# Mutating a nanobody against a Methylobacterium lipocalin-like protein

The starting design is a 116-residue nanobody modelled against a lipocalin-like domain-containing protein from Methylobacterium. All structures and binding effects here are computed predictions, with no experimental measurements behind them.

Target sequence: MKRLIMSLAVISVASASFVAPEAAAQPTQDVVGTWALASVIAQQGDARTDVYGASPSGTLVLGSDGRYALIFLRNDLPKLASNNRTTGTPDENRAIASGAIAHFGTYRVDAANKALVFRIEKSTFPNWDGAEQSRSFSLSGDELTYTSPGSAGTATQIVLRRAK

Starting nanobody: EVQLQASGGGLVQAGGSLRLSCAASRSLLDFIIMGWYRQAPGKQRELVASINFEDTTNYPDSVKGRFAISRDNAENTVYLQMNSLKPEDTAVYYCNTLDWNFEEFWGQGTQVTVSS

Predicted structure:
């Protein structure tokens, strides 16, 4: 399909709406869907840190309309002893701030660089509001992986699996 | 901006010891991983020690048992204790950190020279 056409009614006949890719879309990969977080790894040579723990929870929804939503959580976030959202101890607040991130906005595929480009509309870390993040990615079957390589070969790798 | 100040290098005889220090301009609680790398002339920079926010340490086989990484959160300082030094340990040593935004920061190098 070279183009999605926004079509008209007269036909009750199936109208296919096409949106031509703006530019270098990834031609062979379909990232649209709901993806469950499998791991977040910071790797430094052979050293490996599970940044969100060994069994993190999360979802990335990549919509066919070019919108996304992301929520990543450590499974071991502390319950607040106060049972009140705004009355955490400093240690509780730090654990939640470092172990939870959510943001949403629009996304596109940059096929020339094999990257997902996120335009963040709003984030739980507000310093990212309005920013773009470009992430090299690979898609293999039901596994989506994207990375942010470090300067000495250190990489942060996010692995997601298509939700069933 | 994060600043990392590495110090403690110098000339030492084989079999000797040195302790490197890396003073951070921010709380060490801001970092997921803190580490030490080295680079000898004509070689790639290589990891020699790391410590993560849960105090898990890691060392390559070439230094395991001789080098020890530690941190002092009150002083915002990461240390590398280097024992049983060999001429092969001669290199420029760099500290680095990875923060919770996945940004890397590097210190200046400090020269370690091990004479035979």
């Amino acid at each position: 399909m070279k183009r999605l056409i926004m079509s008209l009614a007269v036909i009750s006949v199936a109208s296919a709406s096409f949106v031509a890719p703006e530019a270098a879309a990834q031609p062979t990969q379909d990232v649209v869907g709901t993806w469950a977080l499998a791991s977040v790894i910071a790797q430094q040579g052979d050293a490996r840190t599970d940044v969100y723990g060994a069994s993190p929870s999360g979802t990335l929804v990549l919509g066919s309309d070019g919108r996304y939503a992301l929520i990543f959580l450590r499974n071991d976030l502390p319950k607040l002893a106060s049972n009140n959202r705004t009355t955490g101890t400093p240690d509780e607040n730090r654990a939640i701030a470092s172990g939870a991130i959510a943001h949403f906005g629009t996304y596109r595929v940059d096929a020339a660089n094999k990257a997902l480009v996120f335009r963040i509309e709003k984030s739980t870390f507000p310093n990212w509001d309005g920013a773009e993040q470009s992430r090299s990615f690979s898609l293999s079957g039901d596994e989506l992986t994207y990375t942010s390589p470090g300067s000495a070969g250190t990489a942060t790798q996010i692995v997601l699996r298509r939700a069933k | 901006e994060v600043q990392l100040q590495a110090s403690g290098g110098g000339l030492v005889q084989a079999g000797g010891s040195l302790r490197l220090s890396c003073a951070a301009s921010r709380s060490l609680l801001d970092f997921i991983i803190m580490g030490w790398y080295r680079q000898a002339p004509g070689k790639q920079r290589e990891l020699v020690a790391s410590i993560n926010f849960e105090d898990t340490t890691n060392y390559p086989d070439s230094v395991k048992g001789r080098f020890a990484i530690s941190r002092d959160n009150a002083e915002n300082t990461v240390y590398l204790q280097m024992n049983s030094l060999k001429p092969e340990d001669t290199a420029v040593y760099y500290c680095n950190t990875l923060d919770w935004n996945f940004e890397e920061f590097w210190g200046q190098g400090t020269q370690v020279t091990v004479s035979s």

Each chain is numbered sequentially, without an antibody numbering scheme. The nanobody's CDR1, CDR2 and framework cover the target's Q44–V51 stretch, while its E54 forms a salt bridge with target R74. In CDR3, W100, N101 and F102 lie against target residues including V51, W128 and T156, and E104 hydrogen-bonds to target S151 and T154.

All mutations are in the nanobody, and each variant is built on and compared with the best design so far.

## N96L

What happens when this CDR3 asparagine becomes leucine?

Result: N96L is predicted to be neutral and is not kept. Leucine gives up the hydrogen bond to target Q44, while nanobody N101 gains bonds to target Q133 and R135, which may compensate.

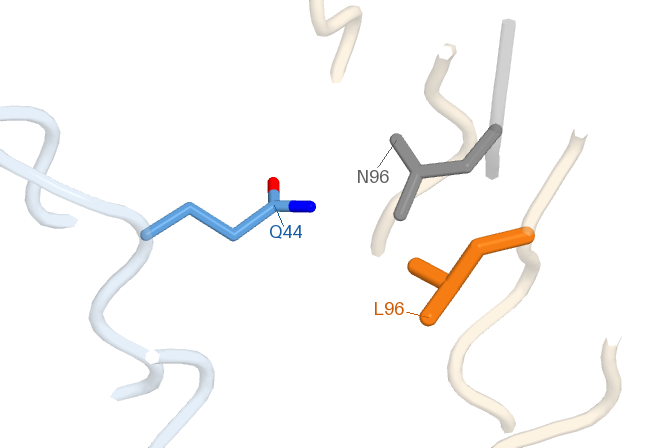
N96L beside target Q44, with the old side chain gray, the new one orange and target residues blue. In every panel, a dashed line is a polar contact in that particular model; the text goes by what most predictions agree on, which may be fewer bonds.

## I33N and F53E

How does the design respond to polar replacements in CDR1 and CDR2?

Result: Together, I33N and F53E are predicted to be strongly deleterious, and no reliable bound structure emerges. I33 lay against target Q44 and T49, and F53 grazed T49, V51 and R74. Losing nonpolar cover here is a possible cause.

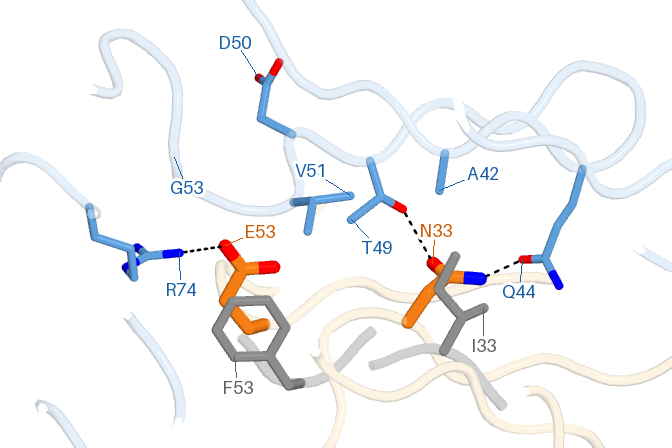
I33N and F53E near target Q44, T49, V51 and R74.

## S50N, E54R and E104L

What follows from changing two CDR2 residues and the CDR3 glutamate?

Result: Predicted binding is far weaker with S50N, E54R and E104L, and the nanobody's placement becomes uncertain. S50 only brushed target Q44 and A47. R54 would face like-charged target R74, and L104 cannot make glutamate's side-chain bonds to S151 and T154. Any of the three could contribute.

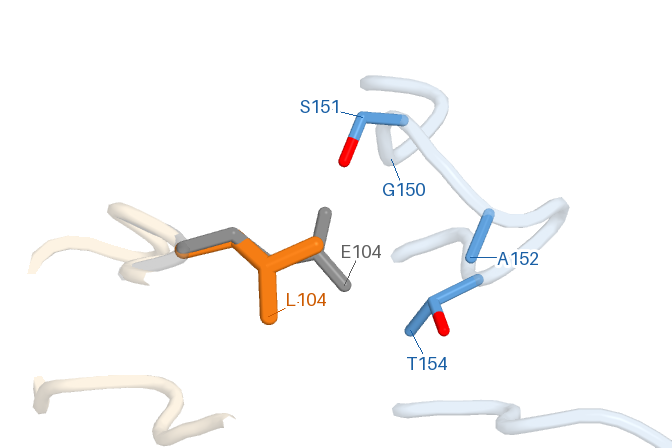
E104L laid onto the earlier pose, beside target G150, S151, A152 and T154.

## L29N and I33V

What do asparagine and valine do in CDR1?

Result: L29N with I33V leaves predicted binding about the same, so neither is kept. N29 still meets target R94, and the shorter V33 retains Q44 but loses T49. These small contact changes appear tolerable.

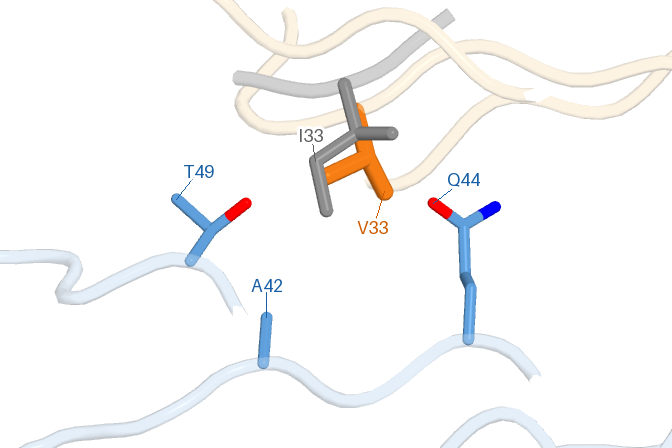
I33V beside target A42, Q44 and T49.

## D55G and N101D

What if an aspartate leaves CDR2 and another enters CDR3?

Result: The D55G and N101D pair is predicted to be deleterious. Position 55 has no lasting target contact either way. D101 keeps target W128 but loses F125. A charge may suit this aromatic patch poorly, although glycine could also loosen CDR2.

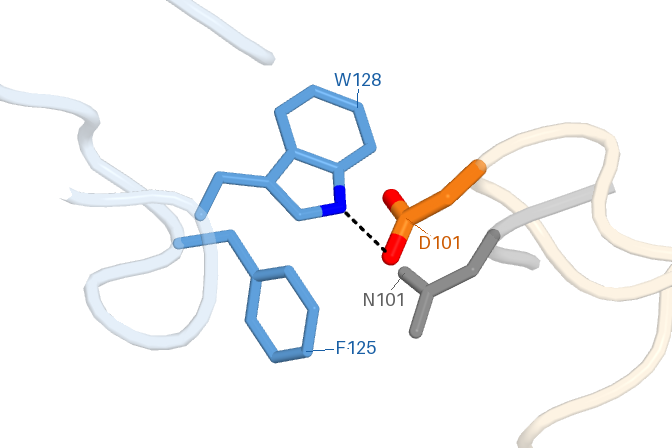
N101D beside target F125 and W128.

## L29F and I32S

How does CDR1 fare with one larger and one smaller side chain?

Result: L29F with I32S weakens predicted binding. F29 leaves target R94 and only skims R74, while S32 still meets V51. The nanobody shifts, gaining hydrogen bonds elsewhere but losing the E54 salt bridge and its bonds to target T49 and T154. The new bonds apparently do not make up the loss.

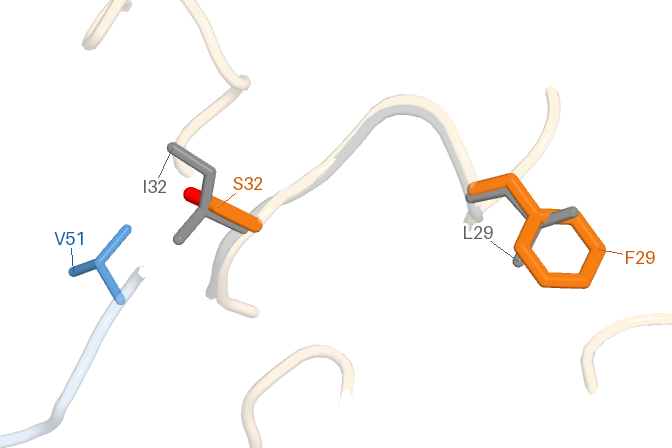
I32S and L29F with target V51, the old nanobody laid onto the new pose.

## D30P

What is the effect of a proline in CDR1?

Result: D30P is predicted to be deleterious. A faint contact with target R94 disappears, as do nanobody I33's contact with T49 and E104's bond to T154, though W100 gains target Y52. Proline's rigid backbone may disturb how the loop sits.

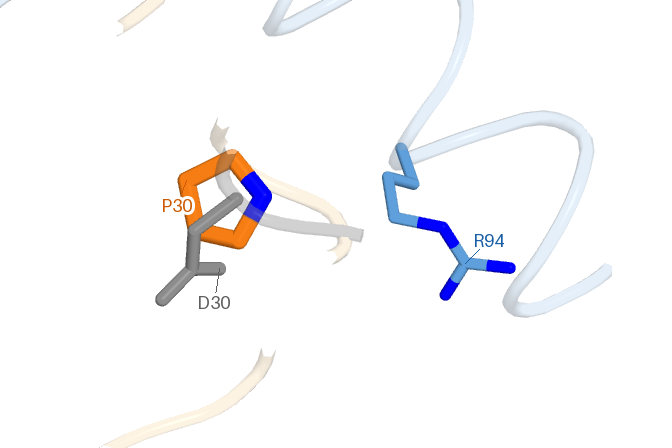
D30P near target R94.

## S50K and N101K

How do lysines in CDR2 and CDR3 affect the complex?

Result: S50K and N101K make predicted binding much weaker, with no dependable binding arrangement. S50 sat at the edge of target Q44 and A47, and N101 against F125 and W128. A long, charged side chain might fit poorly at either site.

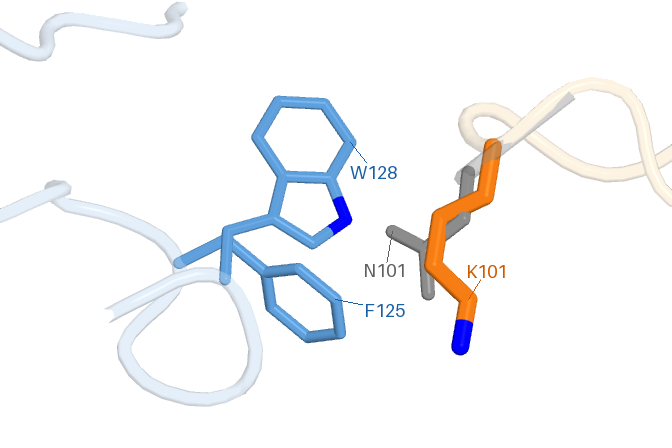
N101K with target F125 and W128.

## F102L and E104Q

What comes of leucine and glutamine in CDR3?

Result: F102L with E104Q is predicted to be neutral and is not carried forward. L102 keeps target T156 but loses V51, and nanobody E54 loses its salt bridge. Q104 still hydrogen-bonds to target S151 and T154, suggesting that hydrogen bonding matters more here than charge.

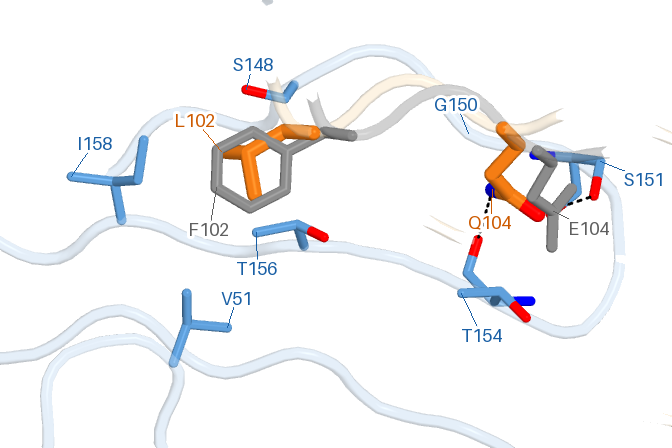
E104Q and F102L among target V51, S151, T154 and T156.

## L29D, F53K and F102V

What happens when all three CDRs change at once?

Result: L29D, F53K and F102V are predicted to be highly deleterious, leaving the complex without a trustworthy model. L29 met target R94, F53 brushed T49, V51 and R74, and F102 spanned V51 and T156. Each mutation reduces nonpolar surface, but their effects cannot be separated.

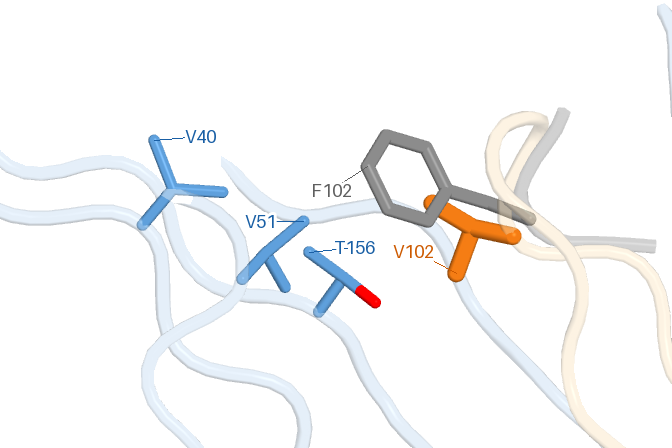
F102V with target V40, V51 and T156.

## F53L and N96L

How does the leucine at 96 fare alongside another at 53?

Result: Predicted binding is weaker with F53L and N96L. Neither leucine holds a target contact, so the light touch on T49, V51 and R74 and the bond to Q44 are gone. Since N96L alone is neutral, the comparison points to F53L, at least in this pairing.

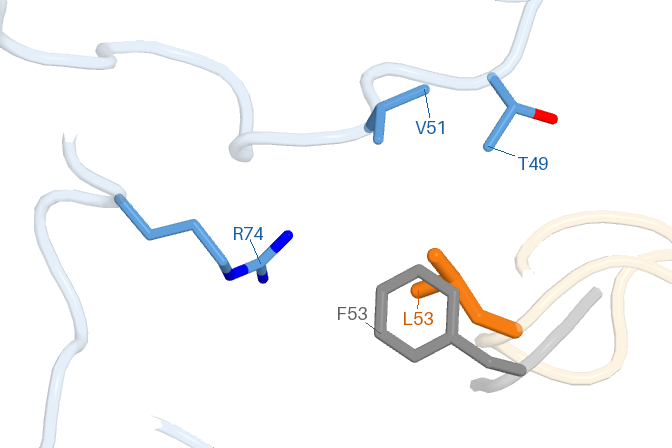
F53L near target T49, V51 and R74.

## I33Y and F102L

What if CDR1 gains a ring while CDR3 loses one?

Result: I33Y with F102L is predicted to be beneficial and becomes the best design so far. Y33 keeps target Q44 and trades T49 for A42. L102 retains only T156, and nanobody Y37 loses its bond to Q44. Reaching A42 may help, but neither mutation is tested alone.

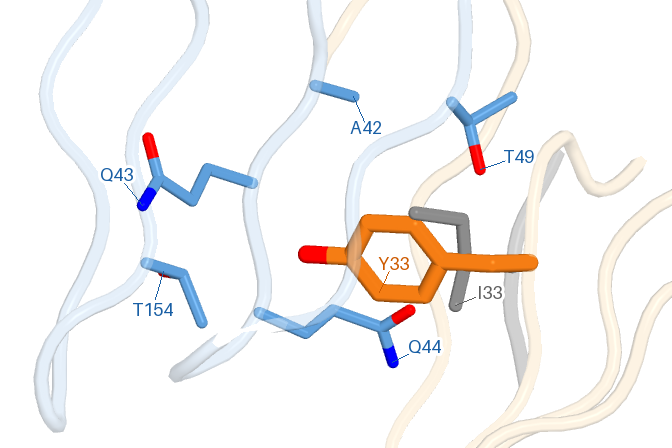
I33Y beside target A42, Q44 and T49.

## N58Y

What does a tyrosine do at this CDR2 position?

Result: N58Y strengthens predicted binding and is carried forward. Asparagine met only target A47, whereas tyrosine lies against both D46 and A47. Its broad ring probably covers more of this turn.

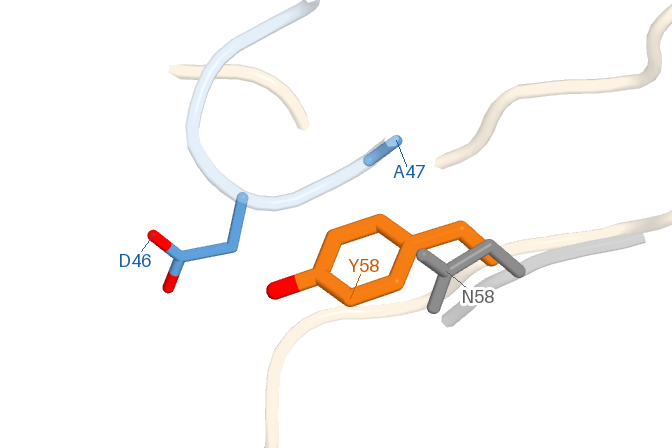
N58Y beside target D46 and A47.

## Y33V, N96D and L102F

What follows from valine in CDR1, with aspartate and the original phenylalanine in CDR3?

Result: Y33V, N96D and L102F are together predicted to be beneficial, and all are kept. V33 holds target A42 and Q44 and adds T49, while F102 exchanges T156 for V40 and V51. N96 only grazed Q44 and T154, but D96 hydrogen-bonds to Q44 through its own backbone, to the backbone of G153 and T154, and to the T154 side chain.

Nanobody Y37 and R45 also gain backbone bonds to that target loop, although D30 loses a salt bridge with R94 and E104 a bond to the S151 side chain. The new network is a plausible source of the gain, but no mutation is isolated.

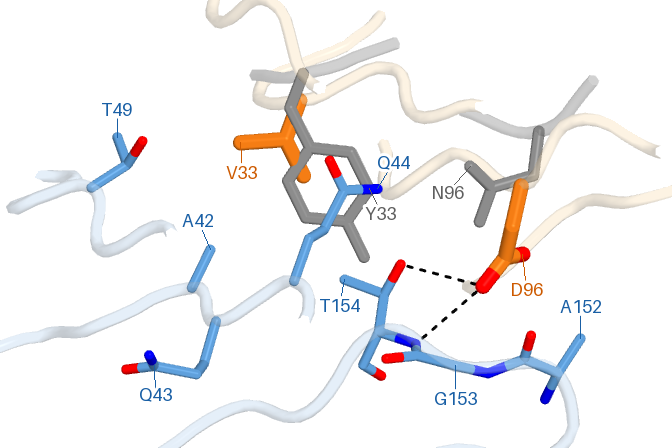
Y33V and N96D among target A42, Q44, T49, G153 and T154.

## Y58L and E104H

How do leucine in CDR2 and histidine in CDR3 compare?

Result: With Y58L and E104H, predicted binding is far weaker. Y58 now hydrogen-bonds to target D46, whereas L58 touches only A47. E104 bonded to the backbone from S151 through T154, but H104 bonds only to S151. Both losses probably matter.

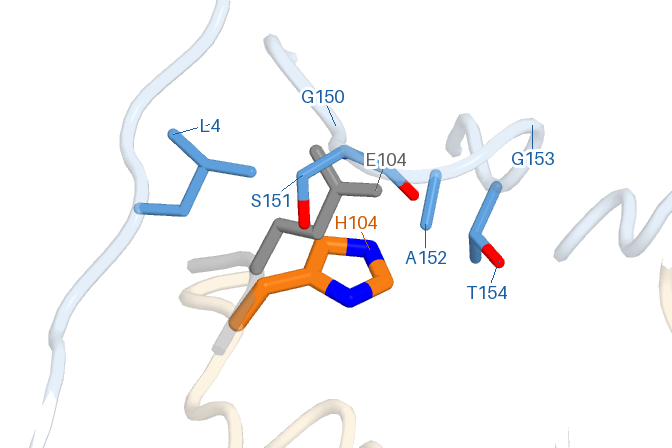
E104H beside target G150 through T154.

## N52L and Y58W

What is the effect of two more hydrophobic side chains in CDR2?

Result: N52L with Y58W is predicted to be strongly deleterious. L52 touches target T49 without asparagine's hydrogen bond, and W58 keeps A47 but loses D46. The nanobody shifts, and its V33 loses A42, Q44 and T49. The missing polar contacts may have held CDR2 in place.

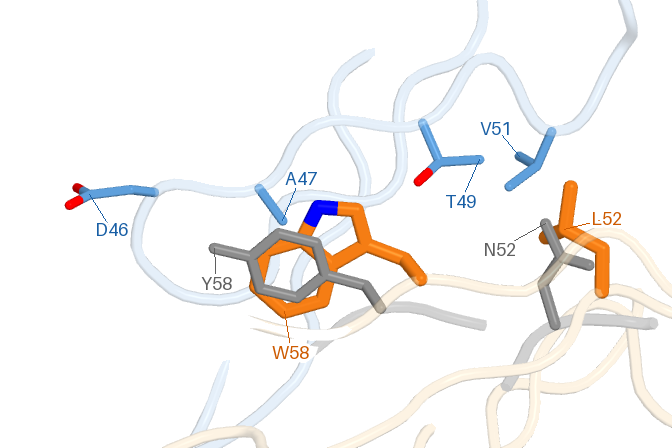
Y58W and N52L near target D46, A47, T49 and V51.

## G35R, F53L and E104T

What do arginine, leucine and threonine do across the three CDRs?

Result: G35R, F53L and E104T greatly weaken predicted binding, and no convincing complex is modelled. G35 lay close to target Q44, where arginine may not fit. F53 rested on T49, and threonine is probably too short to replace E104's backbone bonds. The cause could lie with any of them.

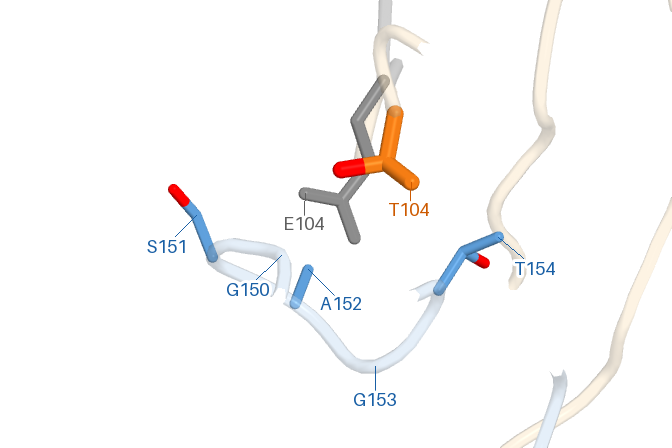
E104T laid onto the earlier pose, beside target G150 through T154.

## The resulting design

The best design overall comes from the Y33V, N96D and L102F variant, and differs from the start by I33V, N58Y and N96D. Its modelled interface is confident and its predicted binding far stronger.

Final nanobody: EVQLQASGGGLVQAGGSLRLSCAASRSLLDFIVMGWYRQAPGKQRELVASINFEDTTYYPDSVKGRFAISRDNAENTVYLQMNSLKPEDTAVYYCDTLDWNFEEFWGQGTQVTVSS

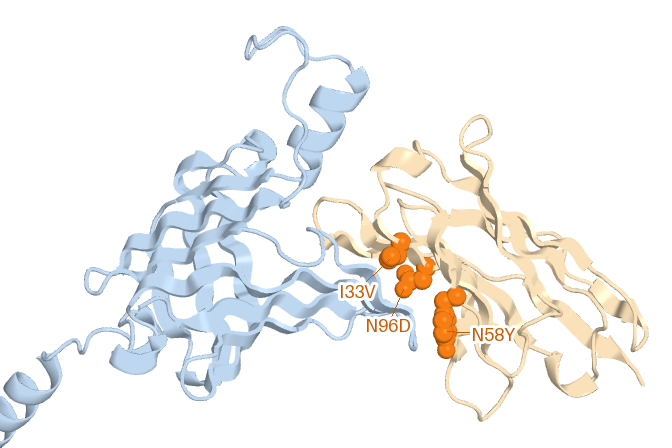
The whole final complex, with the target pale blue, the nanobody pale orange and side chains that differ from the start as orange spheres.

## What this target wants from a binder

The predictions favor hydrogen-bond partners for the target's S151–T154 loop, chiefly aspartate at nanobody position 96 and glutamate at 104, supported by framework Y37, R45 and Y94. Along the target's A42–T49 stretch, they favor valine or tyrosine at 33, asparagine at 52, phenylalanine at 53 and tyrosine at 58. Only N58Y improves predicted binding as a lone mutation.

Around target V40, V51 and T156, the favored surface is nonpolar: nanobody I32, L98, W100 and phenylalanine or leucine at 102. Uncharged N101 suits target F125 and W128.

The predictions disfavor proline at 30 and, with less certainty because the mutations come in groups, long charged residues at 35 and 50, a charge at 101, replacing F53, and substitutions that strip hydrogen bonds from 52, 58 or 104.